Target, a bacterial metal-sulfur cluster assembly factor: MTKEKILQSLKKIVDPELGINIVDLGLIYKIDIDQKKKTVKVVMTLTTPFCPFNNYLIEQVKDTLNNFKFGKVNLQLTFDPPWDPEMMNSELKKKIKVNQSKIHESFKKPKRKKR

Starting nanobody (VHH): DVQLVESGGGVVQPGGSLRLSCVASGYTVSNLILGWYRQAPGKEREKVAHINISGLTGYADSAKGRFTISRDESKNTVYLQMNSLRPEDTAAYYCRAFRLRLLVDYWGQGTLVTVSS

The predicted pose of the binder on its target:
Amino acid sequence: MTKEKILQSLKKIVDPELGINIVDLGLIYKIDIDQKKKTVKVVMTLTTPFCPFNNYLIEQVKDTLNNFKFGKVNLQLTFDPPWDPEMMNSELKKKIKVNQSKIHESFKKPKRKKR
Amino acid sequence: DVQLVESGGGVVQPGGSLRLSCVASGYTVSNLILGWYRQAPGKEREKVAHINISGLTGYADSAKGRFTISRDESKNTVYLQMNSLRPEDTAAYYCRAFRLRLLVDYWGQGTLVTVSS
């Protein structure tokens, strides 16, 4: 099996609170396949450790990996590094609404001294 | 709506320290993913550090071991403690707050840090 086929299958897993698949969110940190040993290791994170849907997402990843004919599946959950919004794919990041705090005009330019 | 105001920038010699503050209003910092970003003249804005809602922190390689992000819920403030400052740390520093469920970013106005002899 290829890493690309695994990623395409994982894209079917949607975070229920966000409505966004876990691959586009950037929750999959690493996929390592050993073809000779027929093993796979997946390193993943979650957007927060306290979400009630975390166990559901972990189980969906396990089930997806178990559908591939690997003899051993290793799923590692980590928060090192913790997820951050920069980990989302580029198209998803374009959908973020951005708000900039105003800078008062007097802070932009120092007052000019008259001579 | 969320407003962010940075402070604590200034001019410091190499090897010195500064603490940046970012006071948030309109929402509690414990429910935001918070970060510090910087932009040097002529360069793209880059992440320095972030802290998630559970208090876990992440750092850019350039900041690890020298900078510490933290928050104080009682003051609704996020901090960046910067130690062992170098001339390449010279930049405008921006506070970022992200509301995950809304996919909304908030940015502060920035505070200037200059590291020079």

The site centered on target residues Pro82 to Glu86, where prolines and Trp83 offered nonpolar surface beside acidic Asp84 and Glu86. The binder's CDR2 lay against target Pro49, Phe79 and Pro82, while CDR3 covered target Trp83, Pro85 and Ile96 and paired with the target strand at Lys97 and Asn99. Numbering is sequential along each chain and follows no antibody scheme. All structures and outcomes here were computed, not measured.

In the first trial, the Leu56Ile/Thr57Tyr/Phe98Gln variant was one to drop, predicted to bind far worse than the starting design. Binder Leu56 had rested on target Phe79 and Pro82, and binder Phe98 on target Trp83, Pro85, Met88 and Ile96. The variant could not be placed reliably. Losing the ring was a plausible cause, though the mutations were not separated.

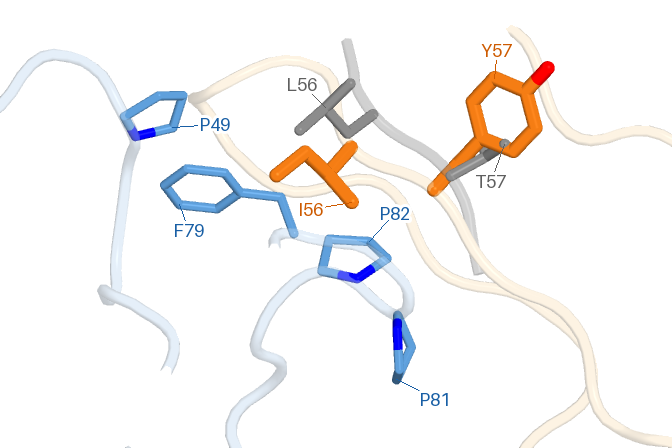
Leu56Ile and Thr57Tyr on the earlier pose near target Phe79, Pro81 and Pro82, with old side chains gray, new ones orange and target residues blue. Dashes in these pictures mark polar contacts in a single prediction; the discussion ignores those that don't recur across predictions.

After Leu56Ser/Leu100Asn/Tyr106Arg, the binder was predicted to hold the target far more loosely than the starting design, still the current lead. No dependable pose emerged. Polar side chains replaced binder Leu56 and Leu100, the latter from against target Leu18, Thr47 and Trp83, which may have cost hydrophobic packing. Binder Tyr106 had leaned on target Asn99.

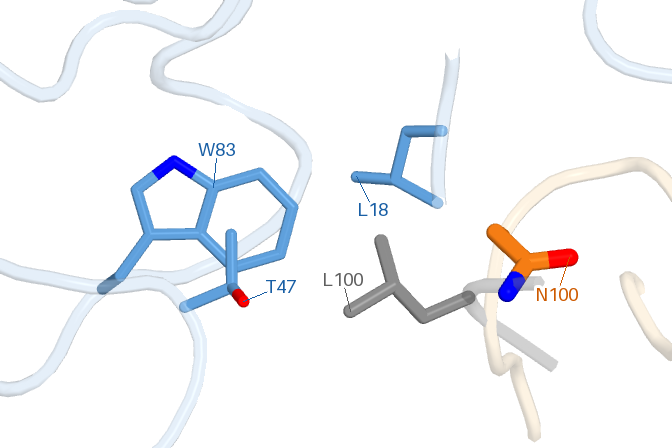
Leu100Asn on the earlier pose, beside target Leu18, Thr47 and Trp83.

Gly58Ile amounted to a large downgrade in predicted binding. Isoleucine pressed on target Pro82, which glycine had only grazed, but binder His50 lost its hydrogen bond to that proline's backbone. Binder Tyr37 and Arg96 also lost packing against target Glu86 and Pro85, respectively. The branched side chain probably crowded the interface.

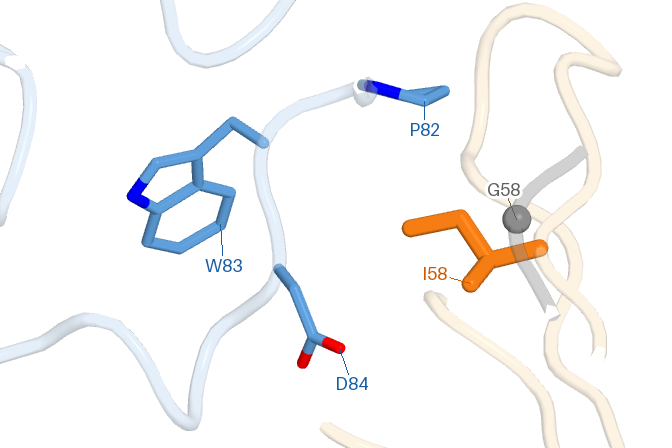
Gly58Ile beside target Pro82, Trp83 and Asp84.

Ser54Gly/Leu56Asn was flagged as a predicted affinity gain and became the current lead. Binder Gly54 only brushed target Pro49, where serine had packed, and Asn56 kept leucine's partners, target Phe79 and Pro82. The pose shifted, bringing binder Asn52 onto target Pro82 and binder Ile53 onto target Phe50, while backbone bonds to target Lys97 and Ser101 disappeared. A better-seated CDR2 may have outweighed those losses.

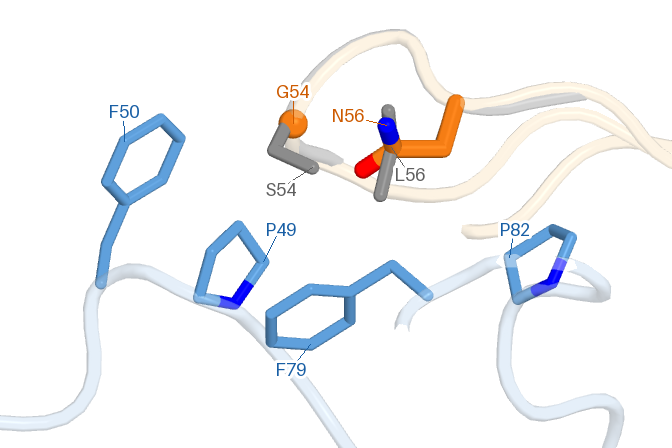
Ser54Gly/Leu56Asn near target Pro49, Phe50, Phe79 and Pro82, with the old binder overlaid on the new pose.

The Ile53Gln variant was a keeper, predicted to bind better, and took over as the current lead. Glutamine retained the contact with target Phe50 and added target Thr48. Its longer reach and polar tip probably suited this partly polar loop.

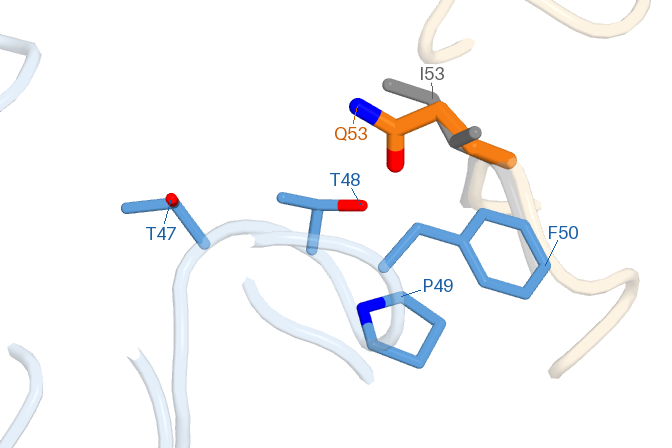
Ile53Gln beside target Thr47, Thr48, Pro49 and Phe50.

After Leu100Lys/Val104Lys/Asp105Lys, the modelled grip was far looser than the current lead's. Binder Leu100 had sat among target Leu18, Thr47, Thr48 and Trp83, binder Val104 had met target Gln100, Ile103 and His104, and binder Asp105 had made a backbone bond to that histidine. The variant's placement was uncertain, but burying lysine charges where nonpolar side chains had been was likely costly.

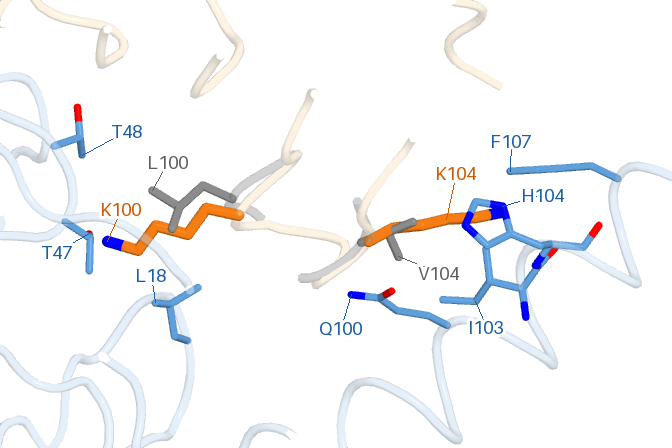
Leu100Lys and Val104Lys on the earlier pose, near target Leu18, Trp83, Ile103 and His104.

Ile33Val/Gly58Arg/Val104Ile counted as a downgrade to computed binding. Binder residue 33 kept target Pro85 but lost Trp83, and binder residue 104 retained only target Ile103. The arginine reached target Pro81 and Pro82. Either the lost packing or the bulk at binder position 58 could have been responsible.

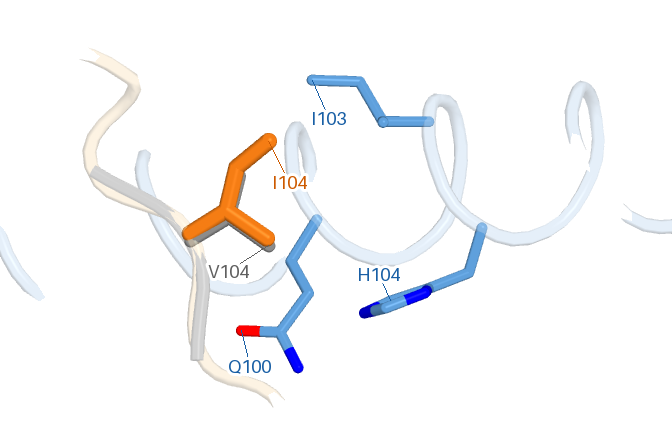
Val104Ile beside target Gln100, Ile103 and His104.

The reversion Asn56Leu was flagged as a predicted affinity loss. Both side chains lay on target Phe79 and Pro82, so their own contacts did not explain it. The pose moved, however, separating binder Gln53 from target Phe50 and binder Leu100 from target Thr48, despite some gains elsewhere. Asparagine may have helped through the seating of the binder.

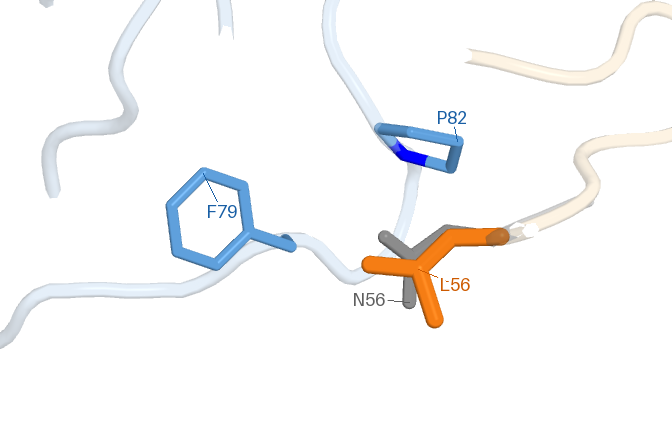
Asn56Leu near target Phe79 and Pro82, with the old binder overlaid on the new pose.

The Arg96Ile variant was dropped, with far worse predicted binding. In the current lead, binder Arg96 formed salt bridges with target Asp84 and Glu86. With isoleucine there was no trustworthy pose, suggesting that this acidic patch needed a positive partner.

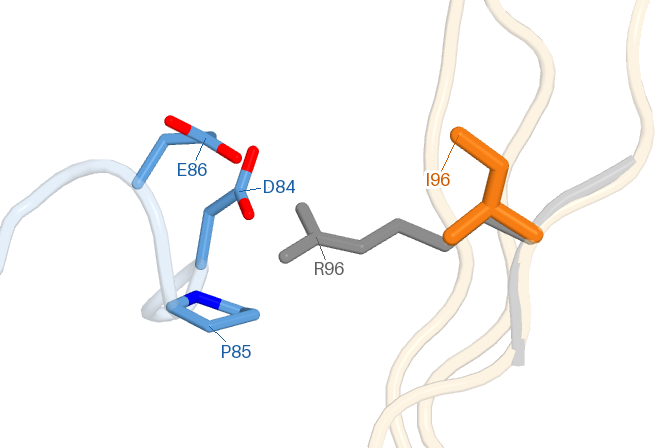
Arg96Ile on the earlier pose, beside target Asp84, Pro85 and Glu86.

After His50Trp/Gly58Met, the binder was expected to hold on far more loosely than the current lead. Tryptophan added contact with target Pro85 but gave up histidine's hydrogen bond to the target Pro82 backbone, while methionine reached target Pro81 and Pro82. The pose shifted, perhaps because the larger side chains left too little room over these rigid prolines.

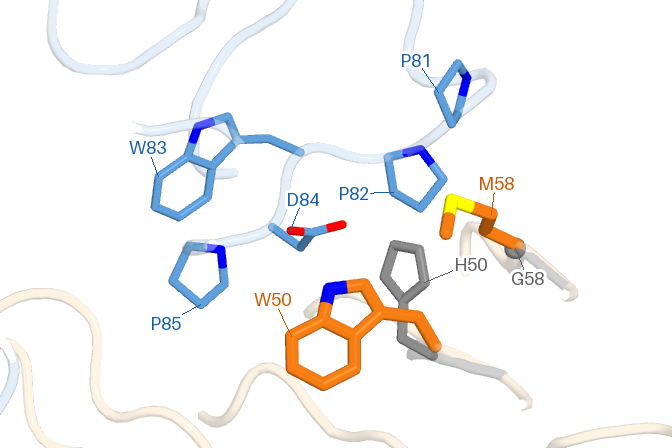
His50Trp/Gly58Met along target Pro81 to Pro85, with the old binder overlaid on the new pose.

Gly58Ala/Leu103Phe/Asp105Met was an upgrade to predicted binding and became the current lead. In a shifted pose, alanine's methyl met target Pro81 and Pro82. Where leucine had packed only against target Ile96, phenylalanine also reached target Ile20, Met88 and Lys95. Methionine covered target Pro85 and Ile96. Binder residues 103 and 105 traded backbone bonds to target Gln100 and His104 for pairing with the strand at Lys97 and Asn99, although binder Arg96 lost its bridge to target Glu86. Fuller nonpolar packing and strand pairing probably helped, but no single mutation could be credited.

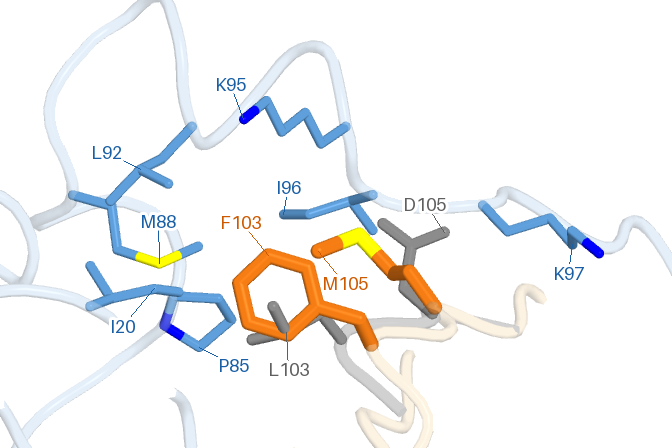
Leu103Phe and Asp105Met near target Ile20, Pro85, Met88, Ile96 and Lys97, with the old binder overlaid on the new pose.

Phe98Leu drew a flag for a large predicted affinity loss. Leucine still touched target Trp83 and Pro85 but fell short of target Ile96. The phenyl ring apparently had the length and flat shape to span this hydrophobic patch.

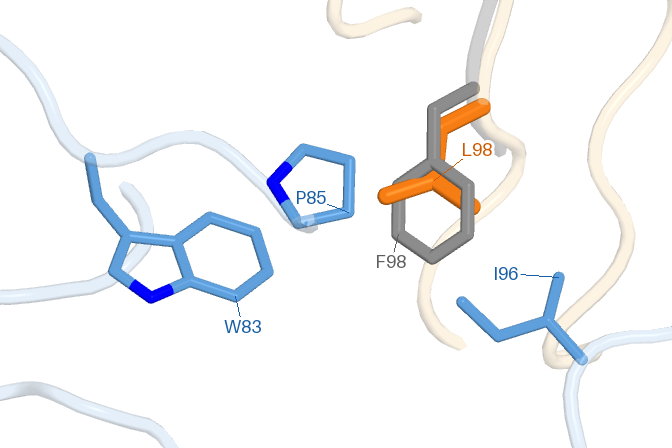
Phe98Leu beside target Trp83, Pro85 and Ile96.

The Asn56Asp/Arg101Gly variant brought no real gain or loss in predicted binding, so the current lead stood. Aspartate stayed against target Phe79 and Pro82, while glycine removed the salt bridge to target Glu17. That bridge seemed dispensable, unless the two mutations offset each other.

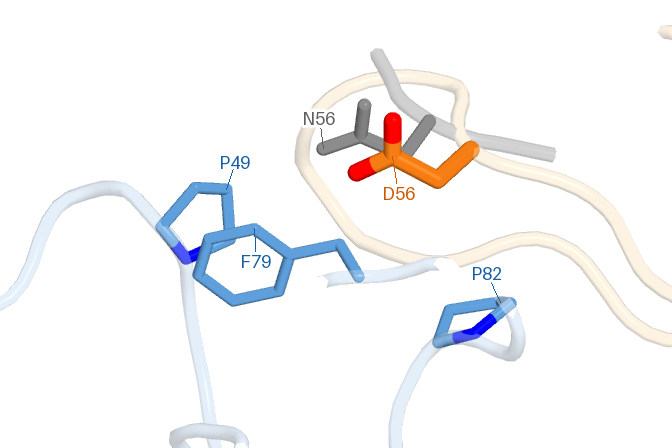
Asn56Asp beside target Pro49, Phe79 and Pro82.

After Phe98Trp/Arg101His, the computed hold was looser than the current lead's. Tryptophan kept phenylalanine's partners and added target Met88, and histidine touched target Glu17 without a salt bridge. Since losing that bridge had been tolerated, an imperfect fit of the larger ring was the likelier cause, though it was not isolated.

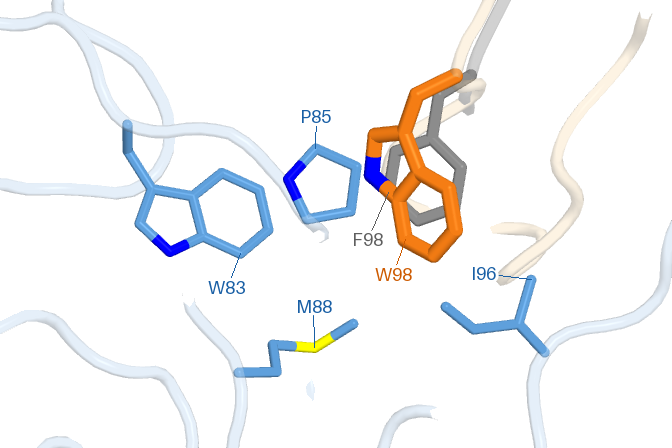
Phe98Trp beside target Trp83, Pro85, Met88 and Ile96.

Asn52Thr/Asn56Leu/Phe103Leu came out as a downgrade to modelled binding. Binder positions 52 and 56 kept their partners, but binder Gln53 left target Thr48 and Phe50, echoing the earlier Asn56Leu trial. Binder Leu103 kept target Ile20 and the backbone bond to Lys97 while losing target Met88, Lys95 and Ile96. Both loops may have contributed.

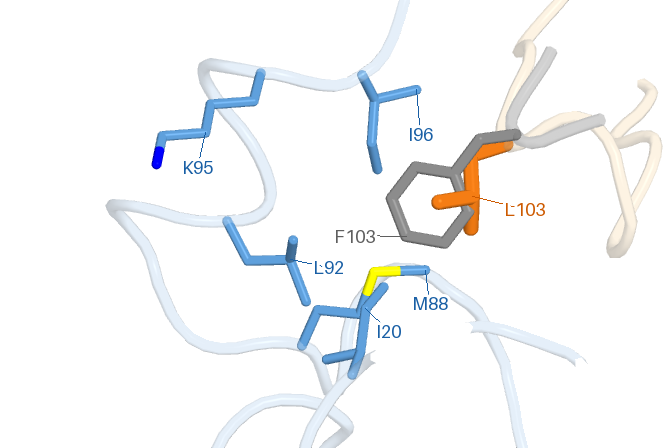
Phe103Leu beside target Ile20, Met88, Lys95 and Ile96.

Thr57Asn/Arg101Ser/Phe103Trp was flagged as about neutral for predicted affinity and was not carried forward. Tryptophan exchanged target Lys95 for Leu18 and kept phenylalanine's other contacts, suggesting room for either ring. Binder residue 57 still only skimmed target Pro82, and the bridge to target Glu17 again vanished without evident net cost.

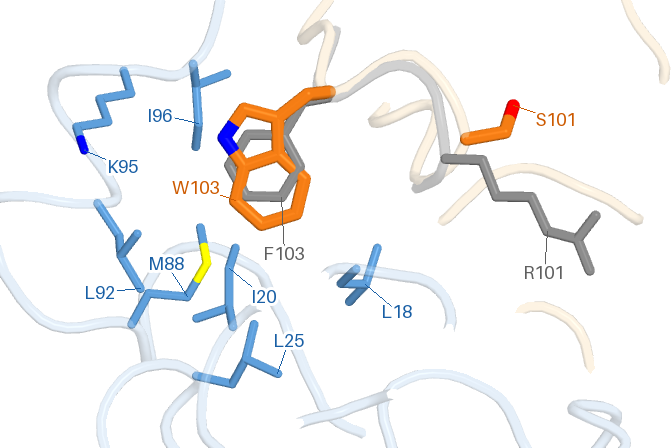
Phe103Trp and Arg101Ser with target Leu18, Ile20, Met88 and Ile96.

The best design carried Ile53Gln/Ser54Gly/Leu56Asn/Gly58Ala/Leu103Phe/Asp105Met and was predicted to bind far better than the start, with a confidently modelled interface.

Its sequence: DVQLVESGGGVVQPGGSLRLSCVASGYTVSNLILGWYRQAPGKEREKVAHINQGGNTAYADSAKGRFTISRDESKNTVYLQMNSLRPEDTAAYYCRAFRLRLFVMYWGQGTLVTVSS

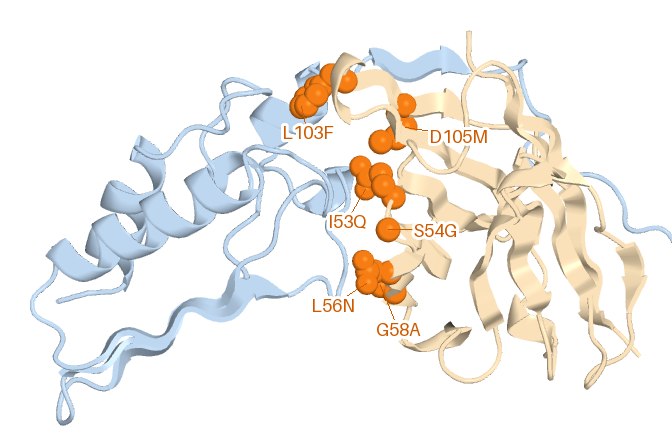
The whole final complex, with the target pale blue, the binder pale orange and side chains that differ from the start as orange spheres.

The predictions favored a CDR3 that paired with the target strand at Lys97 and Asn99 and covered the nonpolar surface around target Trp83, Pro85 and Ile96. On the binder, that meant phenylalanine at 98 and, on evidence from combined mutations, leucine at 100, an aromatic ring at 103 and methionine at 105. Binder Arg96 was strongly preferred to isoleucine opposite the target's acidic patch, whereas binder Arg101 appeared replaceable.

In CDR2, the predictions favored glutamine at 53 and asparagine at 56, where aspartate also seemed tolerated, along with a hydrogen-bonding His50 and nothing larger than alanine at 58. They disfavored designs with added bulk over target Pro82, leucine at binder position 98, or polar and charged replacements for CDR3's hydrophobic core.